Biochemist: The target is a bacterial response regulatory domain-containing protein: MKNIVVCIGNGLLSEAIIKMLQNSGEFKPFRVLIQKKSNIANDCEALSADILLLDVSYASGTTMETRLKEVKQVREKIPPCKLVMLCDENSAPDIAREVANAKKDGLIDAFFYSSVTEKYLTAALASL

The starting minibinder is: SSRAELREAERENVRRWLLLYTGAKAPEDWTEANRQEIRDYIAKVEKSGRVPPSELKALKGFVQ

The predicted pose of the binder on its target:
Amino acid sequence: MKNIVVCIGNGLLSEAIIKMLQNSGEFKPFRVLIQKKSNIANDCEALSADILLLDVSYASGTTMETRLKEVKQVREKIPPCKLVMLCDENSAPDIAREVANAKKDGLIDAFFYSSVTEKYLTAALASL
Amino acid sequence: SSRAELREAERENVRRWLLLYTGAKAPEDWTEANRQEIRDYIAKVEKSGRVPPSELKALKGFVQ
Repeated sequence: MKNIVVCIGNGLLSEAIIKMLQNSGEFKPFRVLIQKKSNIANDCEALSADILLLDVSYASGTTMETRLKEVKQVREKIPPCKLVMLCDENSAPDIAREVANAKKDGLIDAFFYSSVTEKYLTAALASL
Repeated sequence: SSRAELREAERENVRRWLLLYTGAKAPEDWTEANRQEIRDYIAKVEKSGRVPPSELKALKGFVQ
């Protein structure tokens, strides 16, 4: 069973993702709130995170600059932790390109559009 | 079947990512430089083991 830390600013999406992960029986999901003063790398270490799942969205107020800083800190502190970004296909083509480049450069391990199916996302996360 | 749907979704996710980072509108528009960049990425992740074998297979399928 994998520990997955979920930091998604959209509350409805976050709840849906947590339920999806719980229902799969393959994950122990832990929600971390955006705008909490704590360092997300410290949270991931304390929770023994196997996967960190982040959103990048103008709508949720999560910038790519902030997310890149966070994933670099996690990679330094917990090298085995898999780093995954969700991005909104419809509102931010420039964000999607930045996320794609981060995967190319090895800063993250996977990216998905938030429009993918629950079946696919669950299976993809389980295979990391 | 569910397995076939998952493979198709994965292939499409890989396709979208490759088009984003190469800047191409379709794989038919990839230059040799684009294909070499993809091969270099494949070699890096094959060595590191950070991506699933099914994703690696999909990546290799796009550059033959």

Structural biologist: Every structure and outcome here comes from computation, not from measured binding.

Biochemist: The first round makes W17F, in the binder's first helix. What does the tryptophan touch?

Structural biologist: It lies against the target's A100, K103, K104 and F111, and hydrogen-bonds to the A100 backbone. Predicted affinity rises, so this becomes the parent. Phenylalanine loses the hydrogen bond but keeps the packing, suggesting that a compact, nonpolar ring suits this patch.

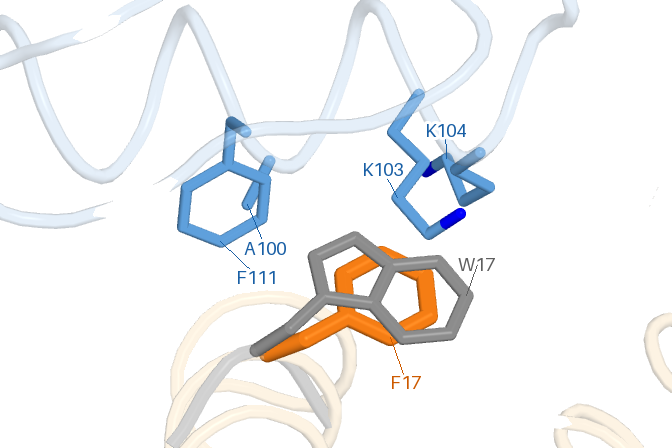
W17F beside the target's A100, K103, K104 and F111, with the old side chain gray, the new one orange and target residues blue. The close-ups each come from a single predicted structure, whose polar contacts are dashed; the text goes by what most predictions agree on, which may be fewer bonds.

Biochemist: What about A9W with Y41K?

Structural biologist: A9, in the first helix, touches the target's Y120; Y41, in the second, rests on its K104. Predicted affinity falls sharply, and no reliable complex emerges. Tryptophan may crowd Y120, or lysine may repel K104; the pairing hides which matters.

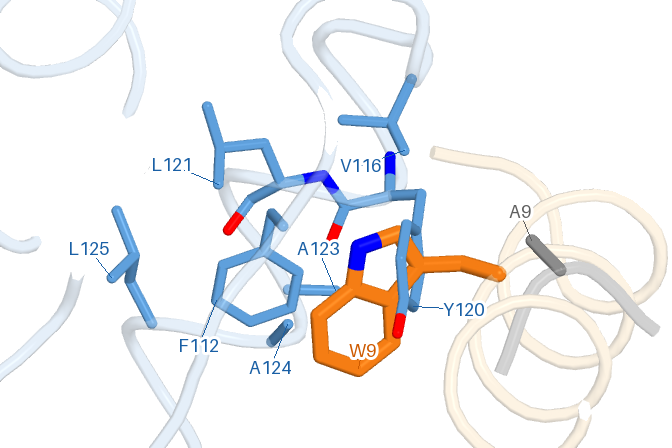
A9W overlaid on the parent's pose, near the target's Y120.

Biochemist: And N34D, in the second helix?

Structural biologist: N34 has no lasting contact with the target. The edit brings a large fall in predicted affinity. Aspartate makes no steady contact either, but the binder shifts and its L20 leaves the target's F111. The cause is unclear and may lie within the binder's fold.

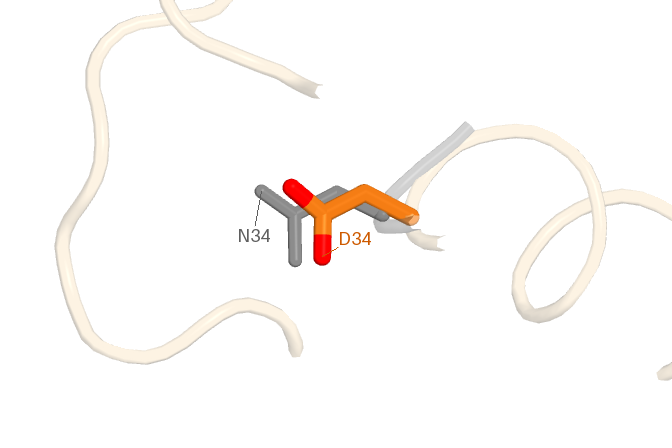
N34D, with no target residue close enough to draw.

Biochemist: Next come E10F and R16E, both in the first helix.

Structural biologist: E10 leans on the target's Y120, while R16 forms a salt bridge with its E89 and lies along Y113. Predicted affinity falls steeply, with the binder's placement uncertain. The charge reversal would put an acid beside E89, though the new phenylalanine could also contribute.

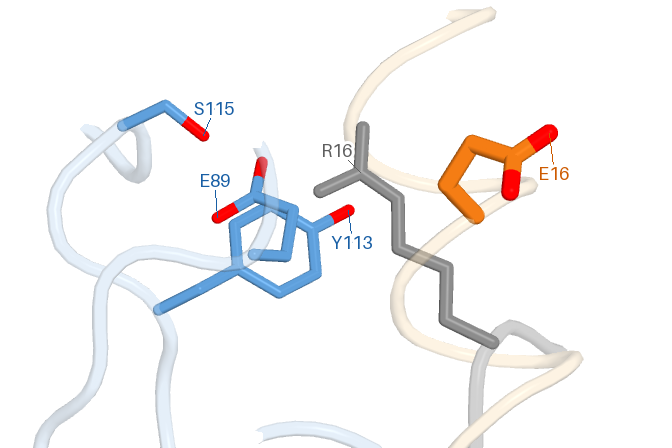
R16E near the target's E89, Y113 and S115.

Biochemist: How do L6Y and Y41D fare together?

Structural biologist: L6, early in the first helix, nestles against the target's K119, Y120 and A123, and Y41 meets its K104. There is a heavy fall in predicted affinity and no dependable pose. Extra bulk at 6 or the missing ring at 41 could be responsible.

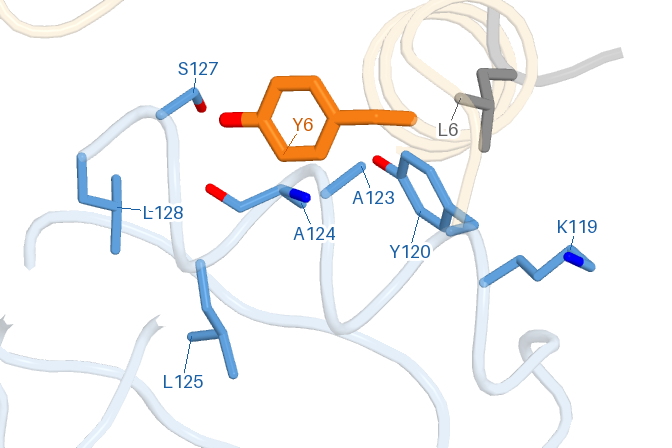
L6Y overlaid on the parent's pose, near the target's K119, Y120 and A123.

Biochemist: What happens with S48N, in the second helix?

Structural biologist: S48 makes no stable target contact. Predicted affinity rises, and the edit joins W17F in the parent. Asparagine finds no partner either, but the binder's E37 gains a salt bridge to the target's K104, while the binder's R50 leaves the target's K82. The benefit is presumably indirect.

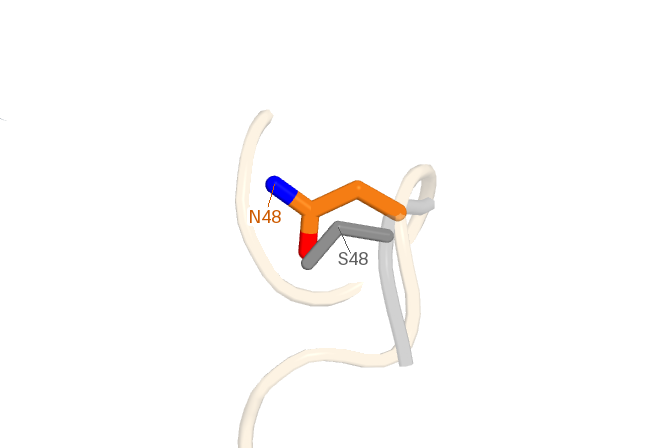
S48N, with no target residue near enough to show.

Biochemist: Then E55L, in the third helix?

Structural biologist: E55 forms a salt bridge with the target's K103. With leucine, predicted affinity falls a long way. The complex cannot be modelled with confidence, probably because that lysine loses its charged partner.

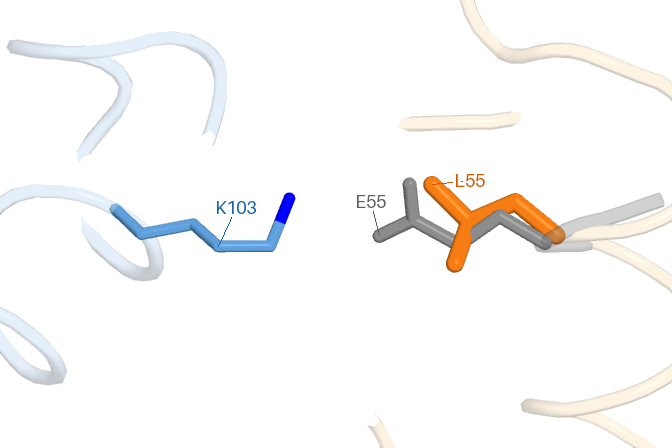
E55L overlaid on the parent's pose, beside the target's K103.

Biochemist: Suppose we combine N13E and K44E.

Structural biologist: N13, in the first helix, hydrogen-bonds to the target's F111 backbone and touches F112 and Y120. K44, in the second, bonds to the target's K104 backbone. Predicted affinity falls substantially. E13 keeps only Y120, E44 disengages, and the binder's R50 moves over to the target's K104 backbone and G106. The binder's L6 also loses Y120, and its E37 bridge breaks. Glutamate cannot donate hydrogen bonds, which may matter at either position.

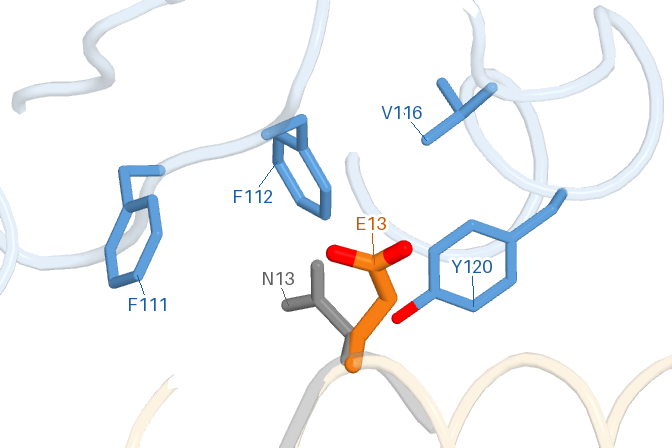
N13E near the target's F111, F112 and Y120.

Biochemist: And K44Q alone?

Structural biologist: This replaces the same lysine that bonds to the target's K104 backbone. Predicted affinity falls, though less drastically. Glutamine only grazes K104, and the binder's R50 loses its salt bridge to the target's D109. Lysine's reach and charge may help seat this region.

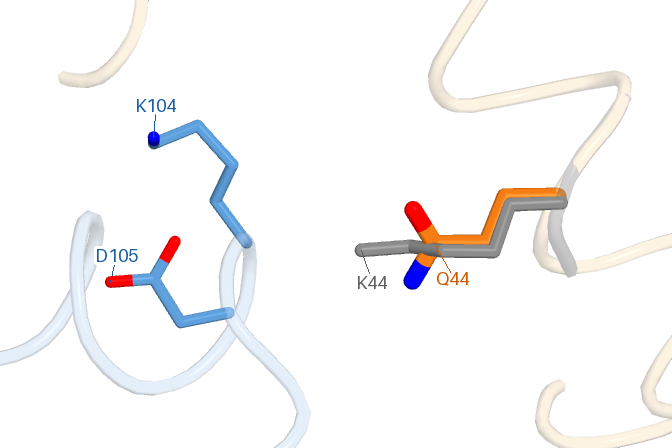
K44Q near the target's K104 and D105.

Biochemist: What does Y41F do?

Structural biologist: It removes just the hydroxyl from the ring resting on the target's K104. Predicted affinity falls dramatically, leaving no trustworthy pose. That packing alone doesn't explain it, but Y41 hydrogen-bonds to the target's K103 in the starting design, so the hydroxyl may help position the binder.

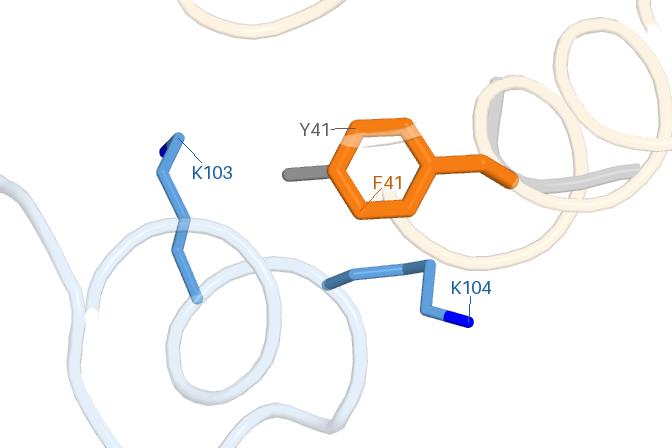
Y41F overlaid on the parent's pose, by the target's K103 and K104.

Biochemist: How about L20H with Y41R?

Structural biologist: L20, in the first helix, covers the target's A96, A100 and F111, and Y41 adjoins its K104. The fall in predicted affinity is severe, and the binding mode is unresolved. Polar histidine on a greasy patch and arginine beside lysines are both plausible causes.

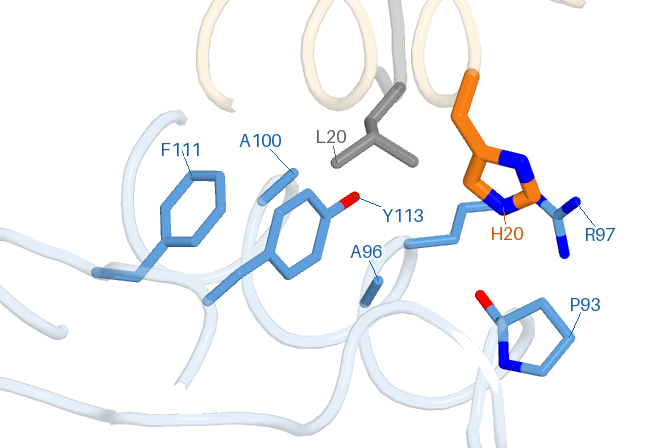
L20H overlaid on the parent's pose, near the target's A96, A100 and F111.

Biochemist: Back at position 55, what about E55R?

Structural biologist: The parent's glutamate pairs with the target's K103. Predicted affinity falls sharply, without a credible complex. Neither leucine nor arginine can supply that salt bridge, which points to a need for negative charge here.

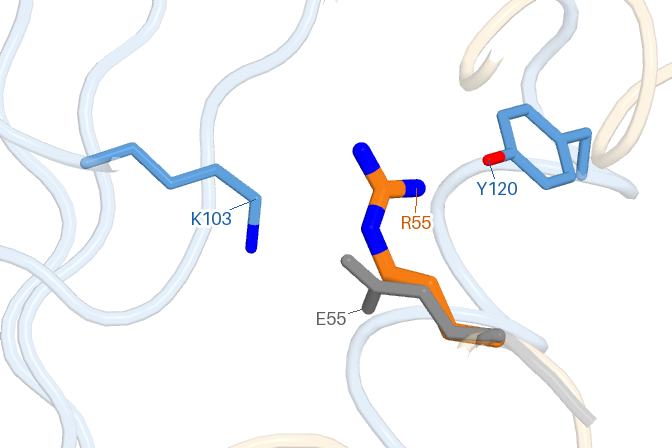
E55R overlaid on the parent's pose, near the target's K103 and Y120.

Biochemist: And Y41Q?

Structural biologist: Glutamine replaces the ring lying on the target's K104. Down goes predicted affinity, by a wide margin, and no pose is convincing. Since neither a plain ring nor a polar amide substitutes, the site seems to want tyrosine's ring and hydroxyl together.

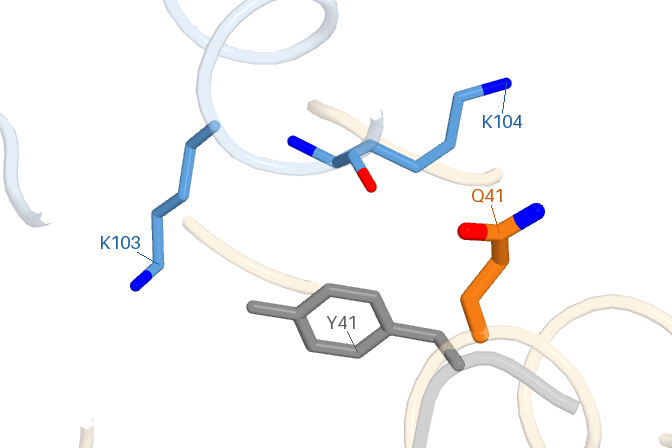
Y41Q overlaid on the parent's pose, beside the target's K103 and K104.

Biochemist: What follows from L20P?

Structural biologist: That leucine sits on the target's A96, A100 and F111. Predicted affinity falls greatly, and the binder has no well-defined placement. Proline offers less nonpolar reach and lacks the backbone hydrogen a helix uses, so packing and fold may both suffer.

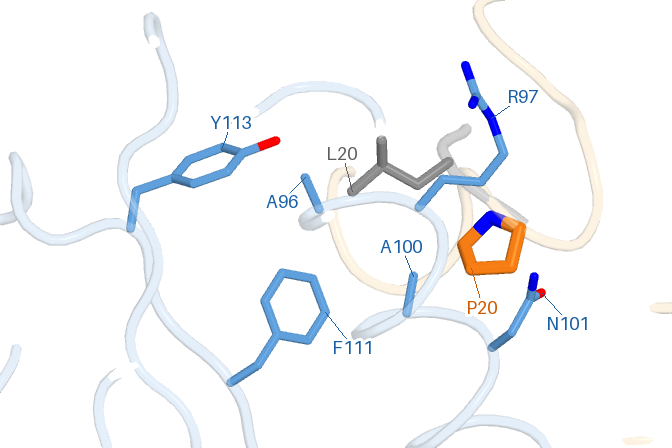
L20P overlaid on the parent's pose, near the target's A96, A100 and F111.

Biochemist: Now R50Q, in the loop after the second helix.

Structural biologist: R50 bridges to the target's D109, while sitting near the like-charged R75. The result is a large fall in predicted affinity. Glutamine holds no steady contact, and the binder's E37 loses its bridge to the target's K104. Attraction to D109 apparently outweighs any repulsion from R75.

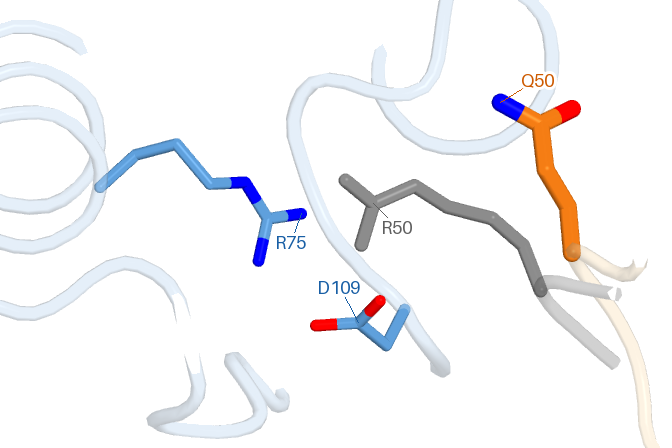
R50Q near the target's R75 and D109.

Biochemist: What about A9E together with R50H?

Structural biologist: A9 touches the target's Y120, and R50 pairs with its D109 near R75. Predicted affinity falls far below the parent's, with no reliable arrangement. Histidine is short and mostly neutral, so probably cannot keep the bridge, but the glutamate may hurt too.

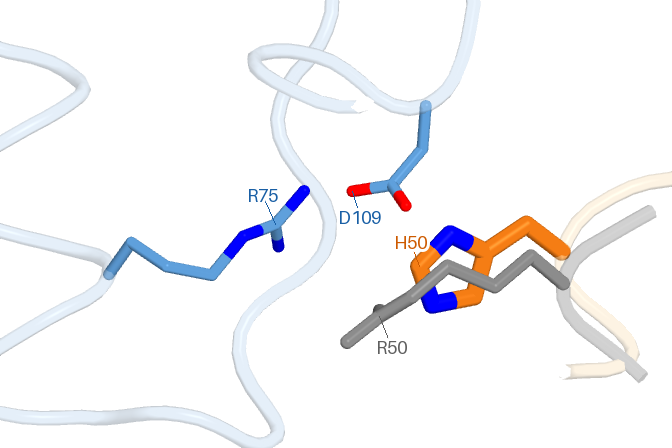
R50H overlaid on the parent's pose, near the target's R75 and D109.

Biochemist: And A9V on its own?

Structural biologist: It enlarges the alanine facing the target's Y120. Predicted affinity falls steeply. Valine still touches Y120, but the binder's N13 switches its hydrogen bond from the target's F111 backbone to Y120, and the E37 bridge to the target's K104 disappears. Even modest bulk here may displace the helix.

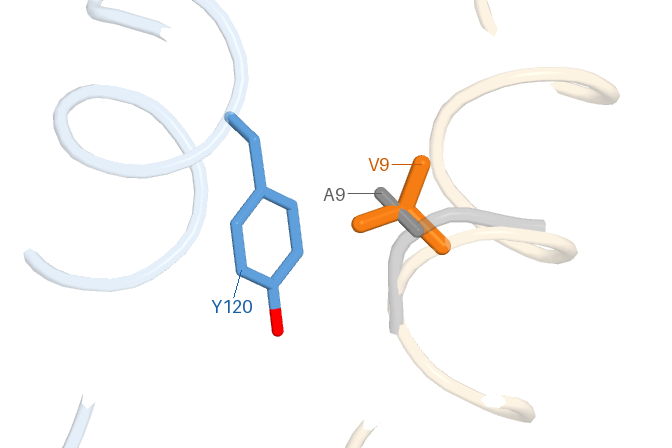
A9V against the target's Y120.

Biochemist: How does Y21M with W30F turn out?

Structural biologist: Y21, in the first helix, contacts the target's K104; W30, in a loop, has no steady target partner. Predicted affinity rises, and both edits enter the parent. M21 keeps the K104 contact, and F30 stays off the interface. The binder's E37 and Y41 add packing against the target's K104 and K103 respectively, and its R50 bonds to the target's P79 backbone. Smaller side chains may let the binder settle closer, but neither edit can be credited alone.

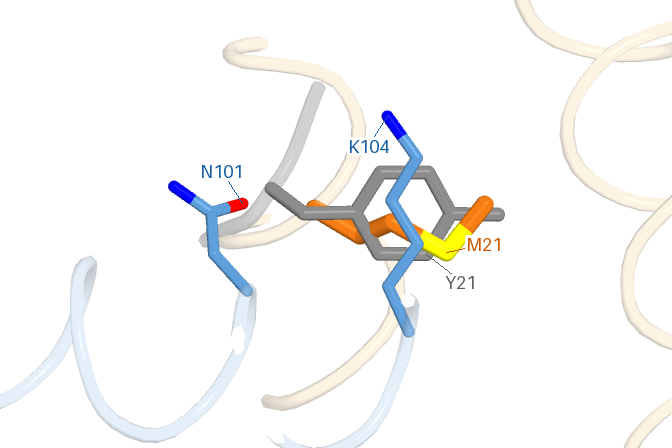
Y21M near the target's N101 and K104.

Biochemist: What does R50Q do in this parent?

Structural biologist: Here R50, still near the target's R75, bridges to D109, bonds to the P79 and C81 backbones and lies against K82. Predicted affinity falls, less steeply than before. Glutamine merely brushes the target's G106; the binder's Y41 loses the target's K103, and its P52 leaves S127. Arginine appears to anchor its neighbours too.

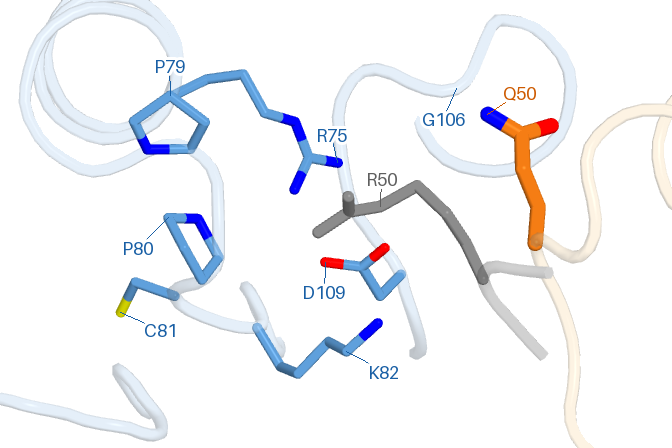
R50Q near the target's R75, P79, C81, K82, G106 and D109.

Biochemist: Which design is best overall?

Structural biologist: The one carrying W17F, Y21M, W30F and S48N, with a confidently modelled interface and predicted affinity far above the start: SSRAELREAERENVRRFLLLMTGAKAPEDFTEANRQEIRDYIAKVEKNGRVPPSELKALKGFVQ

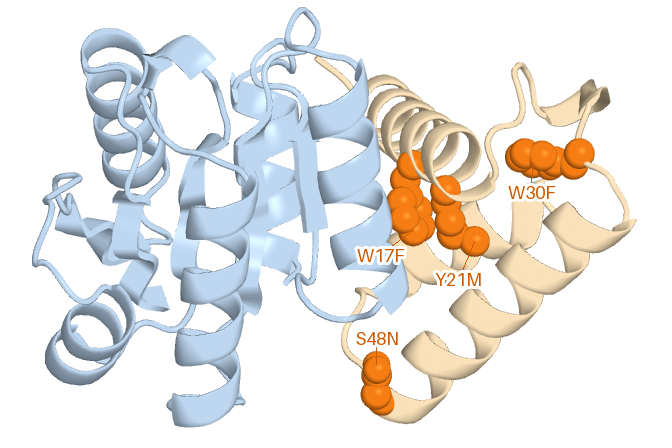
The final complex, with the target pale blue, the binder pale orange and side chains that differ from the start as orange spheres.

Biochemist: So what does this target want from a binder?

Structural biologist: The predictions favor nonpolar side chains, the binder's F17 and L20, over the target's A100 and F111, and a small residue at 9 facing Y120. Around the target's K103 and K104, they favor tyrosine at binder position 41, lysine at 44 and an acid at 55, while arginine at 50 meets the target's D109. The binder's L6, E10, N13 and R16 also carry the interface, and M21 and E37 flank the target's K104, though none was varied alone.

The predictions argue against bulk at 9, proline at 20, losing the hydroxyl at 41, and removing the charges at 44, 50 or 55. Positions away from the interface deserve care too: predicted affinity rises with asparagine at 48 but falls sharply with aspartate at 34.